Researcher: The target is an antibiotic biosynthesis monooxygenase from Gammaproteobacteria.

Target sequence: MLGIVAVLQAQAGKGDALAAEMNKIAAEVRKEEGNHAYNVHQSLDDKDVVMIYEQYTDQAALEAHRENMKGLGGGLKDLLAGRPDVKLFQLAQ

Starting minibinder: SEEFSESFDELMRDLLRRFEEAKRNGEARAFIREVRQNDRLFAIFFTAMAQYALGRISEERERLLDDMFDAYEEFLEEEAEEQ

A model of the two together, with the target as the first chain:
Amino acid sequence: MLGIVAVLQAQAGKGDALAAEMNKIAAEVRKEEGNHAYNVHQSLDDKDVVMIYEQYTDQAALEAHRENMKGLGGGLKDLLAGRPDVKLFQLAQ
Amino acid sequence: SEEFSESFDELMRDLLRRFEEAKRNGEARAFIREVRQNDRLFAIFFTAMAQYALGRISEERERLLDDMFDAYEEFLEEEAEEQ
């Protein structure tokens, strides 16, 4: 089980719109057989910071997710202020 | 219809090749503008930004992708100053 923490910076004042767009993406990602979580959060300290927690079965599930994502995310072009900060984790058991 | 979707890897390679050509020609900013004006190109670029650290790619592609991310952020900063 792989975990991902992705932190996105919205353009000034666009945090709510970014979170809403990410929730539309989340609905599509949750249809993936190998996705187990895609949870959108806003920072309590800065509403323009959005965090997404994701879980995938394995590397093959991540590759399938990338193939799904290539058709999503176009609506983010006017909302993002920079590159996401993305970190990958293995479930520790 | 499901015809005609290239794999993500093919689309990312083509995007990076085009960015590298644009850089060599002094047109990096214009290419970033094109990417930001095209929903399909931006979706590929966003996927690359979000998934970059999660896949194994060559050191050369990794460096080129970092250069494209830097150009994107520079574009956003310059655009904000122009308003």

Modeller: All structures and binding changes here are computational predictions, not measurements.

Researcher: What does the binder mutation L76H do?

Modeller: It is predicted to weaken binding. Histidine still lies against target A81, as leucine does, but binder Y72 loses contact with target G82. A more polar ring may suit this small nonpolar patch less well.

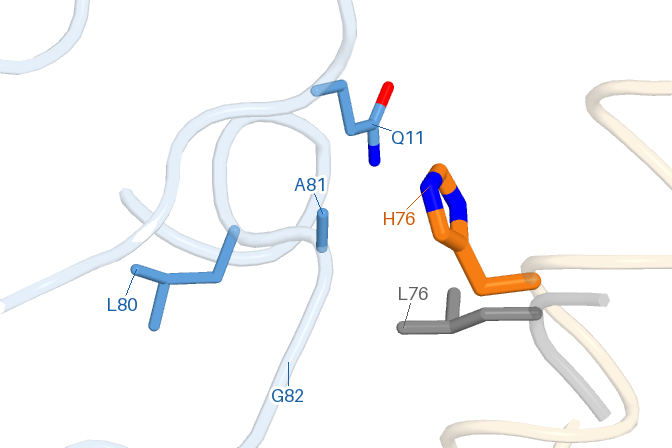
L76H near target Q11, L80, A81 and G82, with the old side chain gray, the new one orange and target residues blue. Dashes in these pictures mark polar contacts in a single prediction; the text goes by what most predictions agree on, which may be fewer bonds.

Researcher: And F8Y with F42L?

Modeller: That design scores far below the template. Originally, F8 in the first helix rests against target R66 and K70, while F42 in the third covers target L76, K77 and L80. The mutant cannot be placed reliably, so neither new contacts nor individual blame can be assigned.

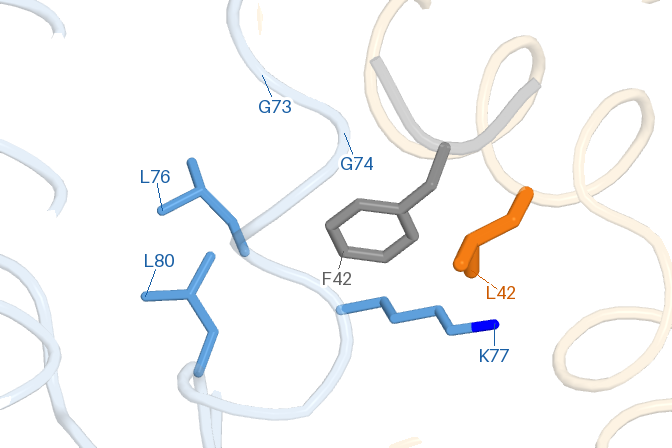
F42L beside target L76, K77 and L80.

Researcher: What about F69D, in the fourth helix?

Modeller: The calculation disfavors it. Aspartate replaces the ring's packing against target R83 with a salt bridge, but binder D70 loses its own bridge to that arginine. The design seems to give up aromatic contact merely to relocate a charge pair.

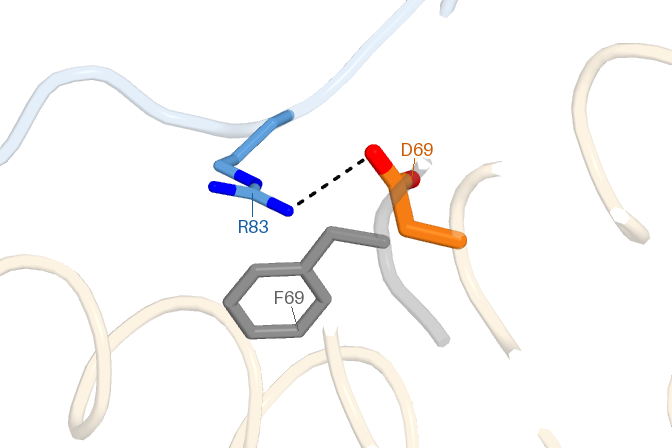
F69D beside target R83.

Researcher: How do D39E and L54R fare together?

Modeller: They are predicted to bind far worse, and the binding geometry becomes uncertain. In the template, D39 pairs with target K77, and L54 sits against target I4, V86 and L88. That hydrophobic strand surface plausibly resists a charged arginine, though the pair alone cannot establish this.

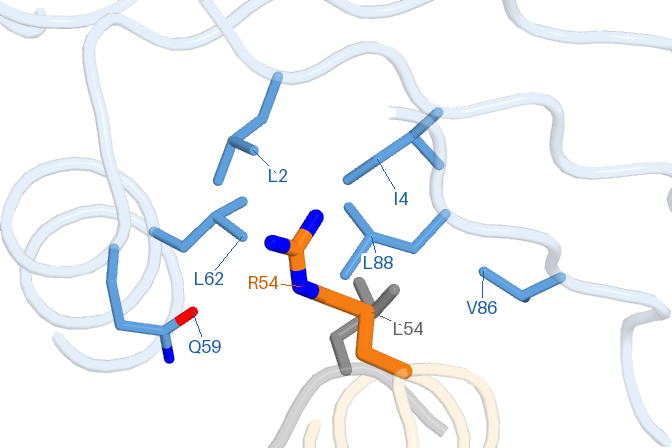
L54R laid onto the earlier design's pose, near target I4, V86 and L88.

Researcher: And D39E alone?

Modeller: It scores level with the template, which stays. Glutamate touches target G74 and K77 without the salt bridge. That tolerance points to L54R as the likely problem in the pair.

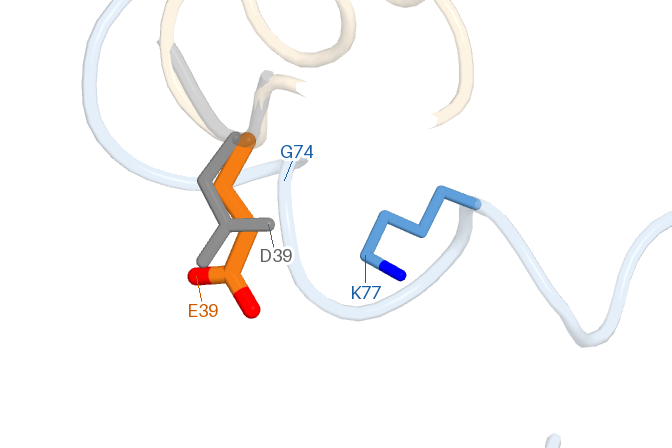
D39E beside target G74 and K77.

Researcher: What happens with S7R and F8R?

Modeller: The expected result is a much weaker binder, with no dependable placement. Template S7 only grazes the target, whereas F8 leans on target R66 and K70. Adding positive charges there could cause repulsion, and the ring is lost too; the effects cannot be separated.

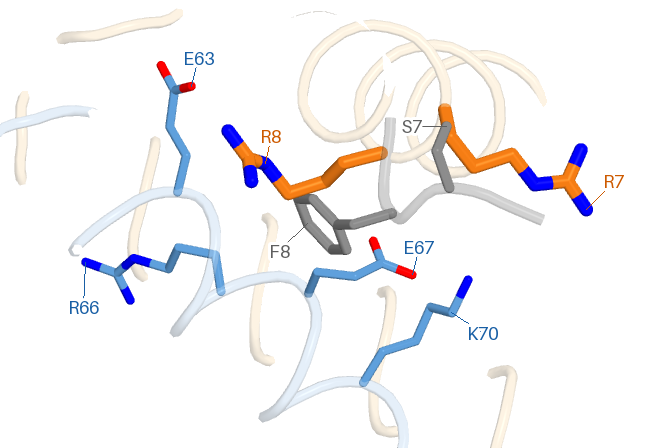
F8R and S7R near target E63, R66, E67 and K70.

Researcher: What does R56Q do?

Modeller: It is predicted to strengthen binding greatly and becomes the template. The arginine in this binder loop has no lasting partner, whereas glutamine hydrogen-bonds to target Q59 and R66. A neutral amide probably suits the neighborhood of R66 better than another positive charge. Binder A43, F46 and A53 also gain contacts, although some others disappear.

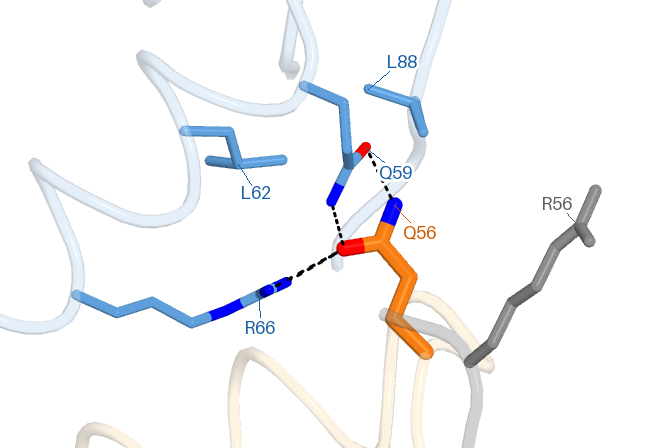
R56Q near target Q59, L62, R66 and L88.

Researcher: And Q56N from there?

Modeller: Asparagine scores below glutamine. The hydrogen bonds to target Q59 and R66 vanish, presumably because the same amide on a shorter side chain cannot reach them. Q56 stays.

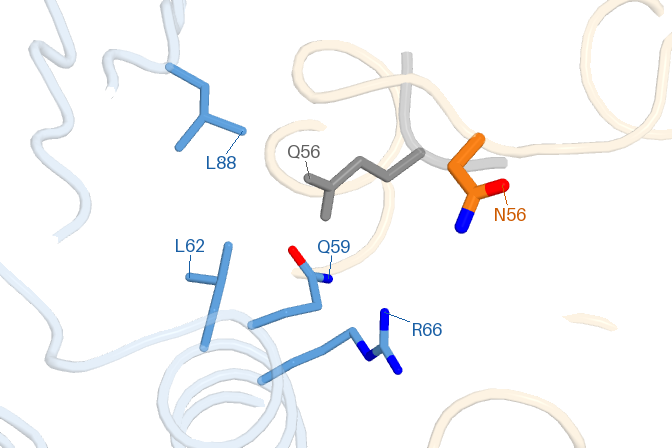
Q56N near target Q59, L62, R66 and L88.

Researcher: What about R29A, in the second helix?

Modeller: Predicted binding is essentially unchanged. Neither residue engages the target consistently, and the template keeps R29.

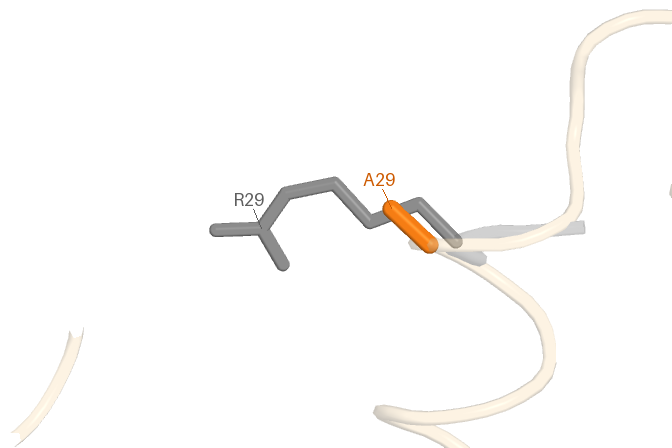
R29A, with no target residue close enough to draw.

Researcher: How about R36T with A50E?

Modeller: The calculation favors the pair, and both enter the template. Position 36 only skims target K77 and D78 before and after, while position 50 shifts its faint contacts from target P84 and V86 to H65 and M69. Elsewhere, binder T47 and E73 gain hydrogen bonds to the target backbone, and D70 regains its bridge to target R83. The benefit may be indirect, and neither mutation can claim it alone.

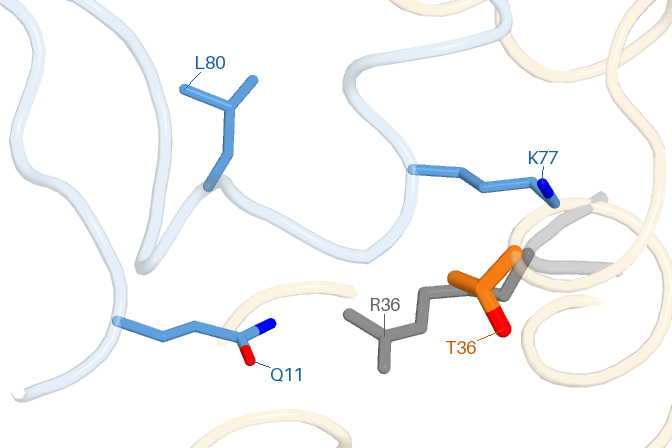
R36T near target Q11, K77 and L80.

Researcher: And A80R, near the binder's end?

Modeller: It scores about the same and is not kept. Neither side chain holds on to the target, and a new contact between binder F4 and target G71 brings no evident benefit.

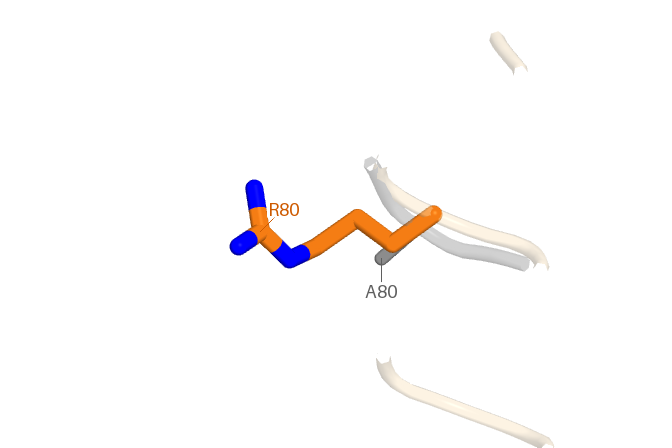
A80R, with no target residue within drawing range.

Researcher: What does Q51D do, in the third helix?

Modeller: It is predicted to bind worse. Both residues touch target R66, and aspartate even adds a salt bridge, so the contacts do not explain the loss. Aspartate's poor helix propensity might contribute.

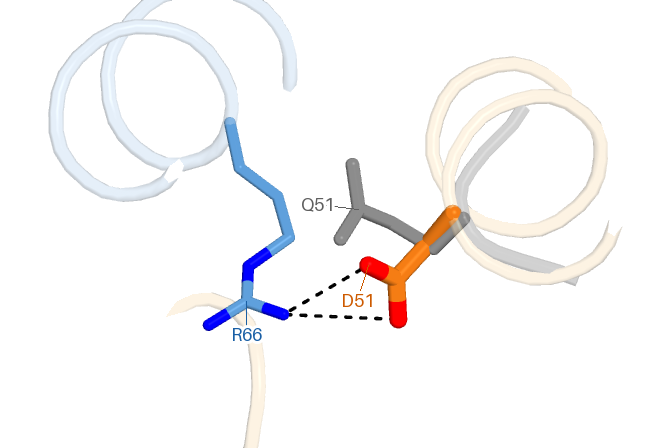
Q51D beside target R66.

Researcher: What about T47I with L76V?

Modeller: Together they score below the template. Isoleucine fits against target R66, M69 and K70 but cannot make threonine's hydrogen bonds to the M69 and K70 backbone. Valine leaves target A81 for Q11. Either change could be responsible.

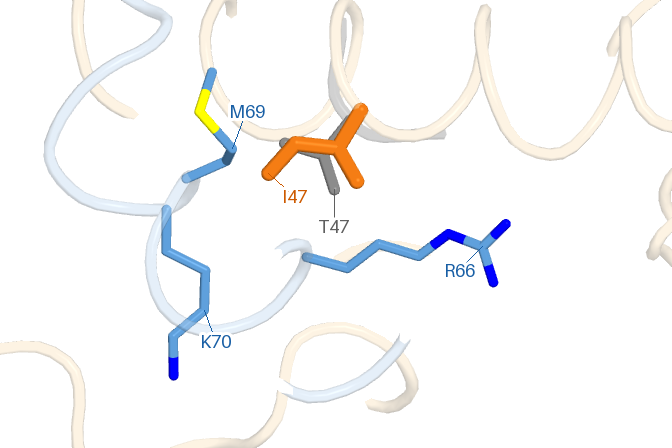
T47I from the paired design, beside target R66, M69 and K70.

Researcher: And T47I by itself?

Modeller: The calculation sees little difference, so T47 stays. Added nonpolar contact with target M69 may offset the lost hydrogen bonds. This implicates L76V in the pair's decline, consistent with a preference for leucine beside target A81.

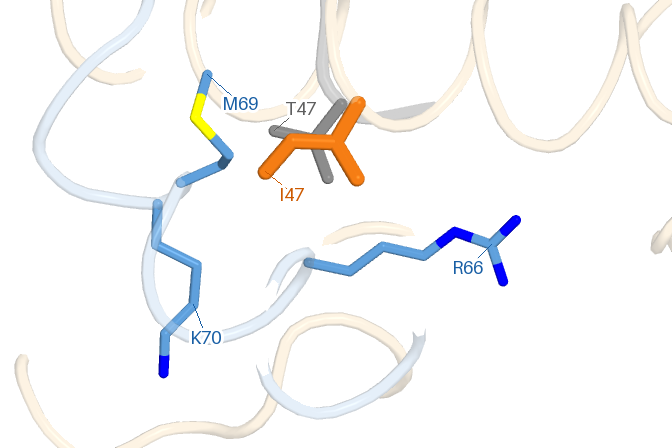
T47I alone, beside target R66, M69 and K70.

Researcher: How do I44M and F46Y fare?

Modeller: They are expected to bind about as well as the template, which stands. Position 44 goes from brushing target K70 to a backbone-to-backbone hydrogen bond with it. Tyrosine preserves phenylalanine's contacts with target M69, L76 and L80 and adds P84, suggesting room for a hydroxyl.

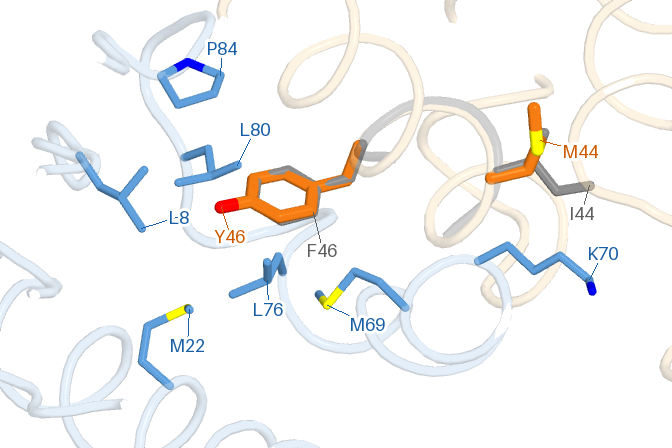
F46Y and I44M near target M69, K70, L76, L80 and P84.

Researcher: And F42Y with M49Y?

Modeller: That pair is predicted to weaken binding sharply. Y42 keeps target L76 and K77 but loses L80. Y49 retains methionine's contacts with target R83 and P84, adding V86 and a hydrogen bond to the P84 backbone, while binder A53 loses target V86. Extra bulk may disturb the third helix's fit, but neither mutation is isolated.

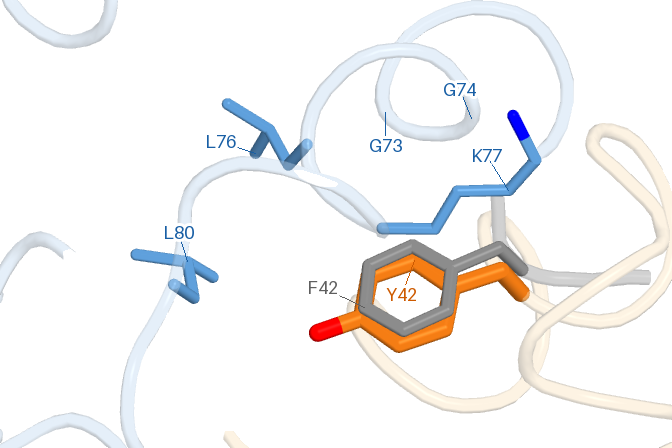
F42Y beside target L76, K77 and L80.

Researcher: What does Y52F do?

Modeller: It scores on a par with the template and is not adopted. Either ring only grazes target R83, so the hydroxyl appears dispensable.

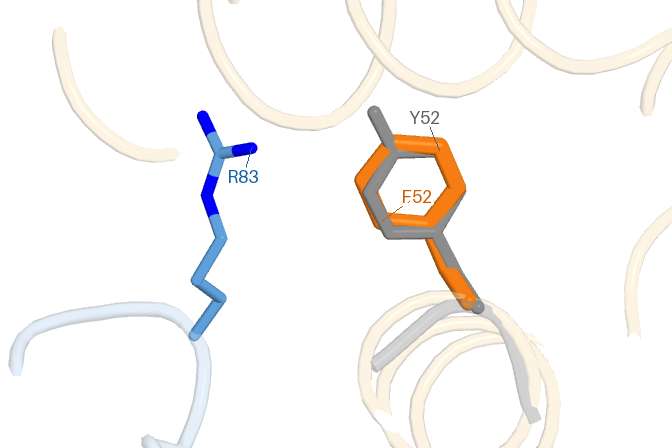
Y52F near target R83.

Researcher: What about L54I with E73W?

Modeller: The calculation disfavors them. Isoleucine keeps target V86 and L88 but exchanges I4 for K87. Tryptophan spreads over target A81, G82 and R83, giving up glutamate's salt bridge to R83 and hydrogen bond to its backbone. Either loss could matter.

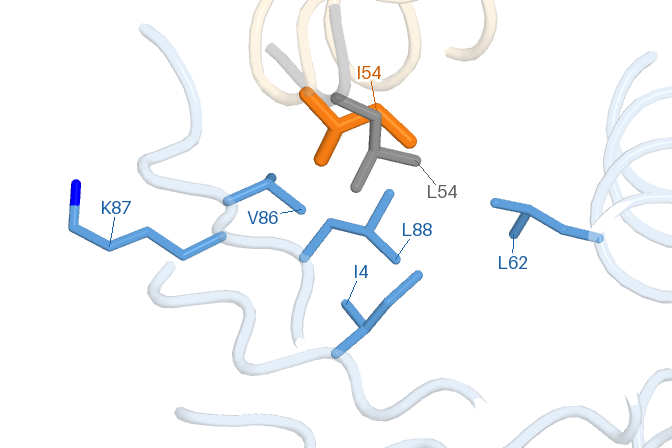
L54I near target I4, V86, K87 and L88.

Researcher: Which design is best overall, and what does this target want?

Modeller: The template carrying R36T, A50E and R56Q, which scores far above the start and has a confidently predicted interface.

Final sequence: SEEFSESFDELMRDLLRRFEEAKRNGEARAFIREVTQNDRLFAIFFTAMEQYALGQISEERERLLDDMFDAYEEFLEEEAEEQ

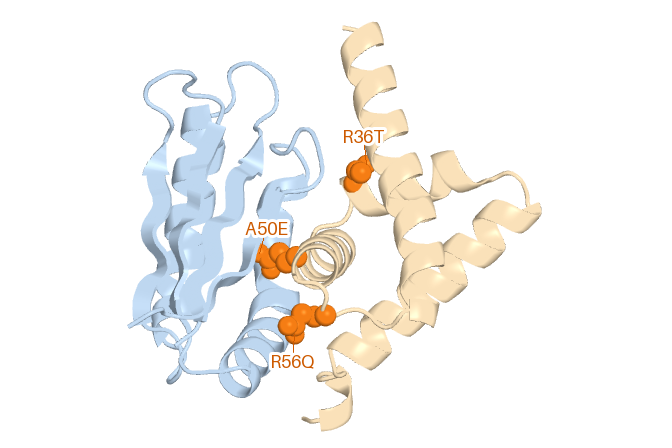
The final complex, with the target pale blue, the binder pale orange and side chains differing from the start as orange spheres.

The predictions favor a hydrophobic face on the binder's third helix: F42 and F46 against target L76 and L80, M49 by target P84, and L54 on target I4, V86 and L88. Binder F8 covers target R66 and K70, though its importance is inferred only from paired mutations.

Along the target's loop, they favor binder leucine 76 beside A81 and aromatic F69 against R83, with binder D70 and E73 supplying salt bridges. The clearest gain is glutamine at binder position 56, neutral and long enough to reach target Q59. Binder position 39 accepts either acid, and 47 accepts threonine or isoleucine.

The calculations discourage aspartate at binder 51 or 69, even with a new salt bridge, and shortening Q56. On evidence from pairs, they also discourage arginine at 54, arginines at 7 and 8 together, and tyrosines at 42 and 49 together.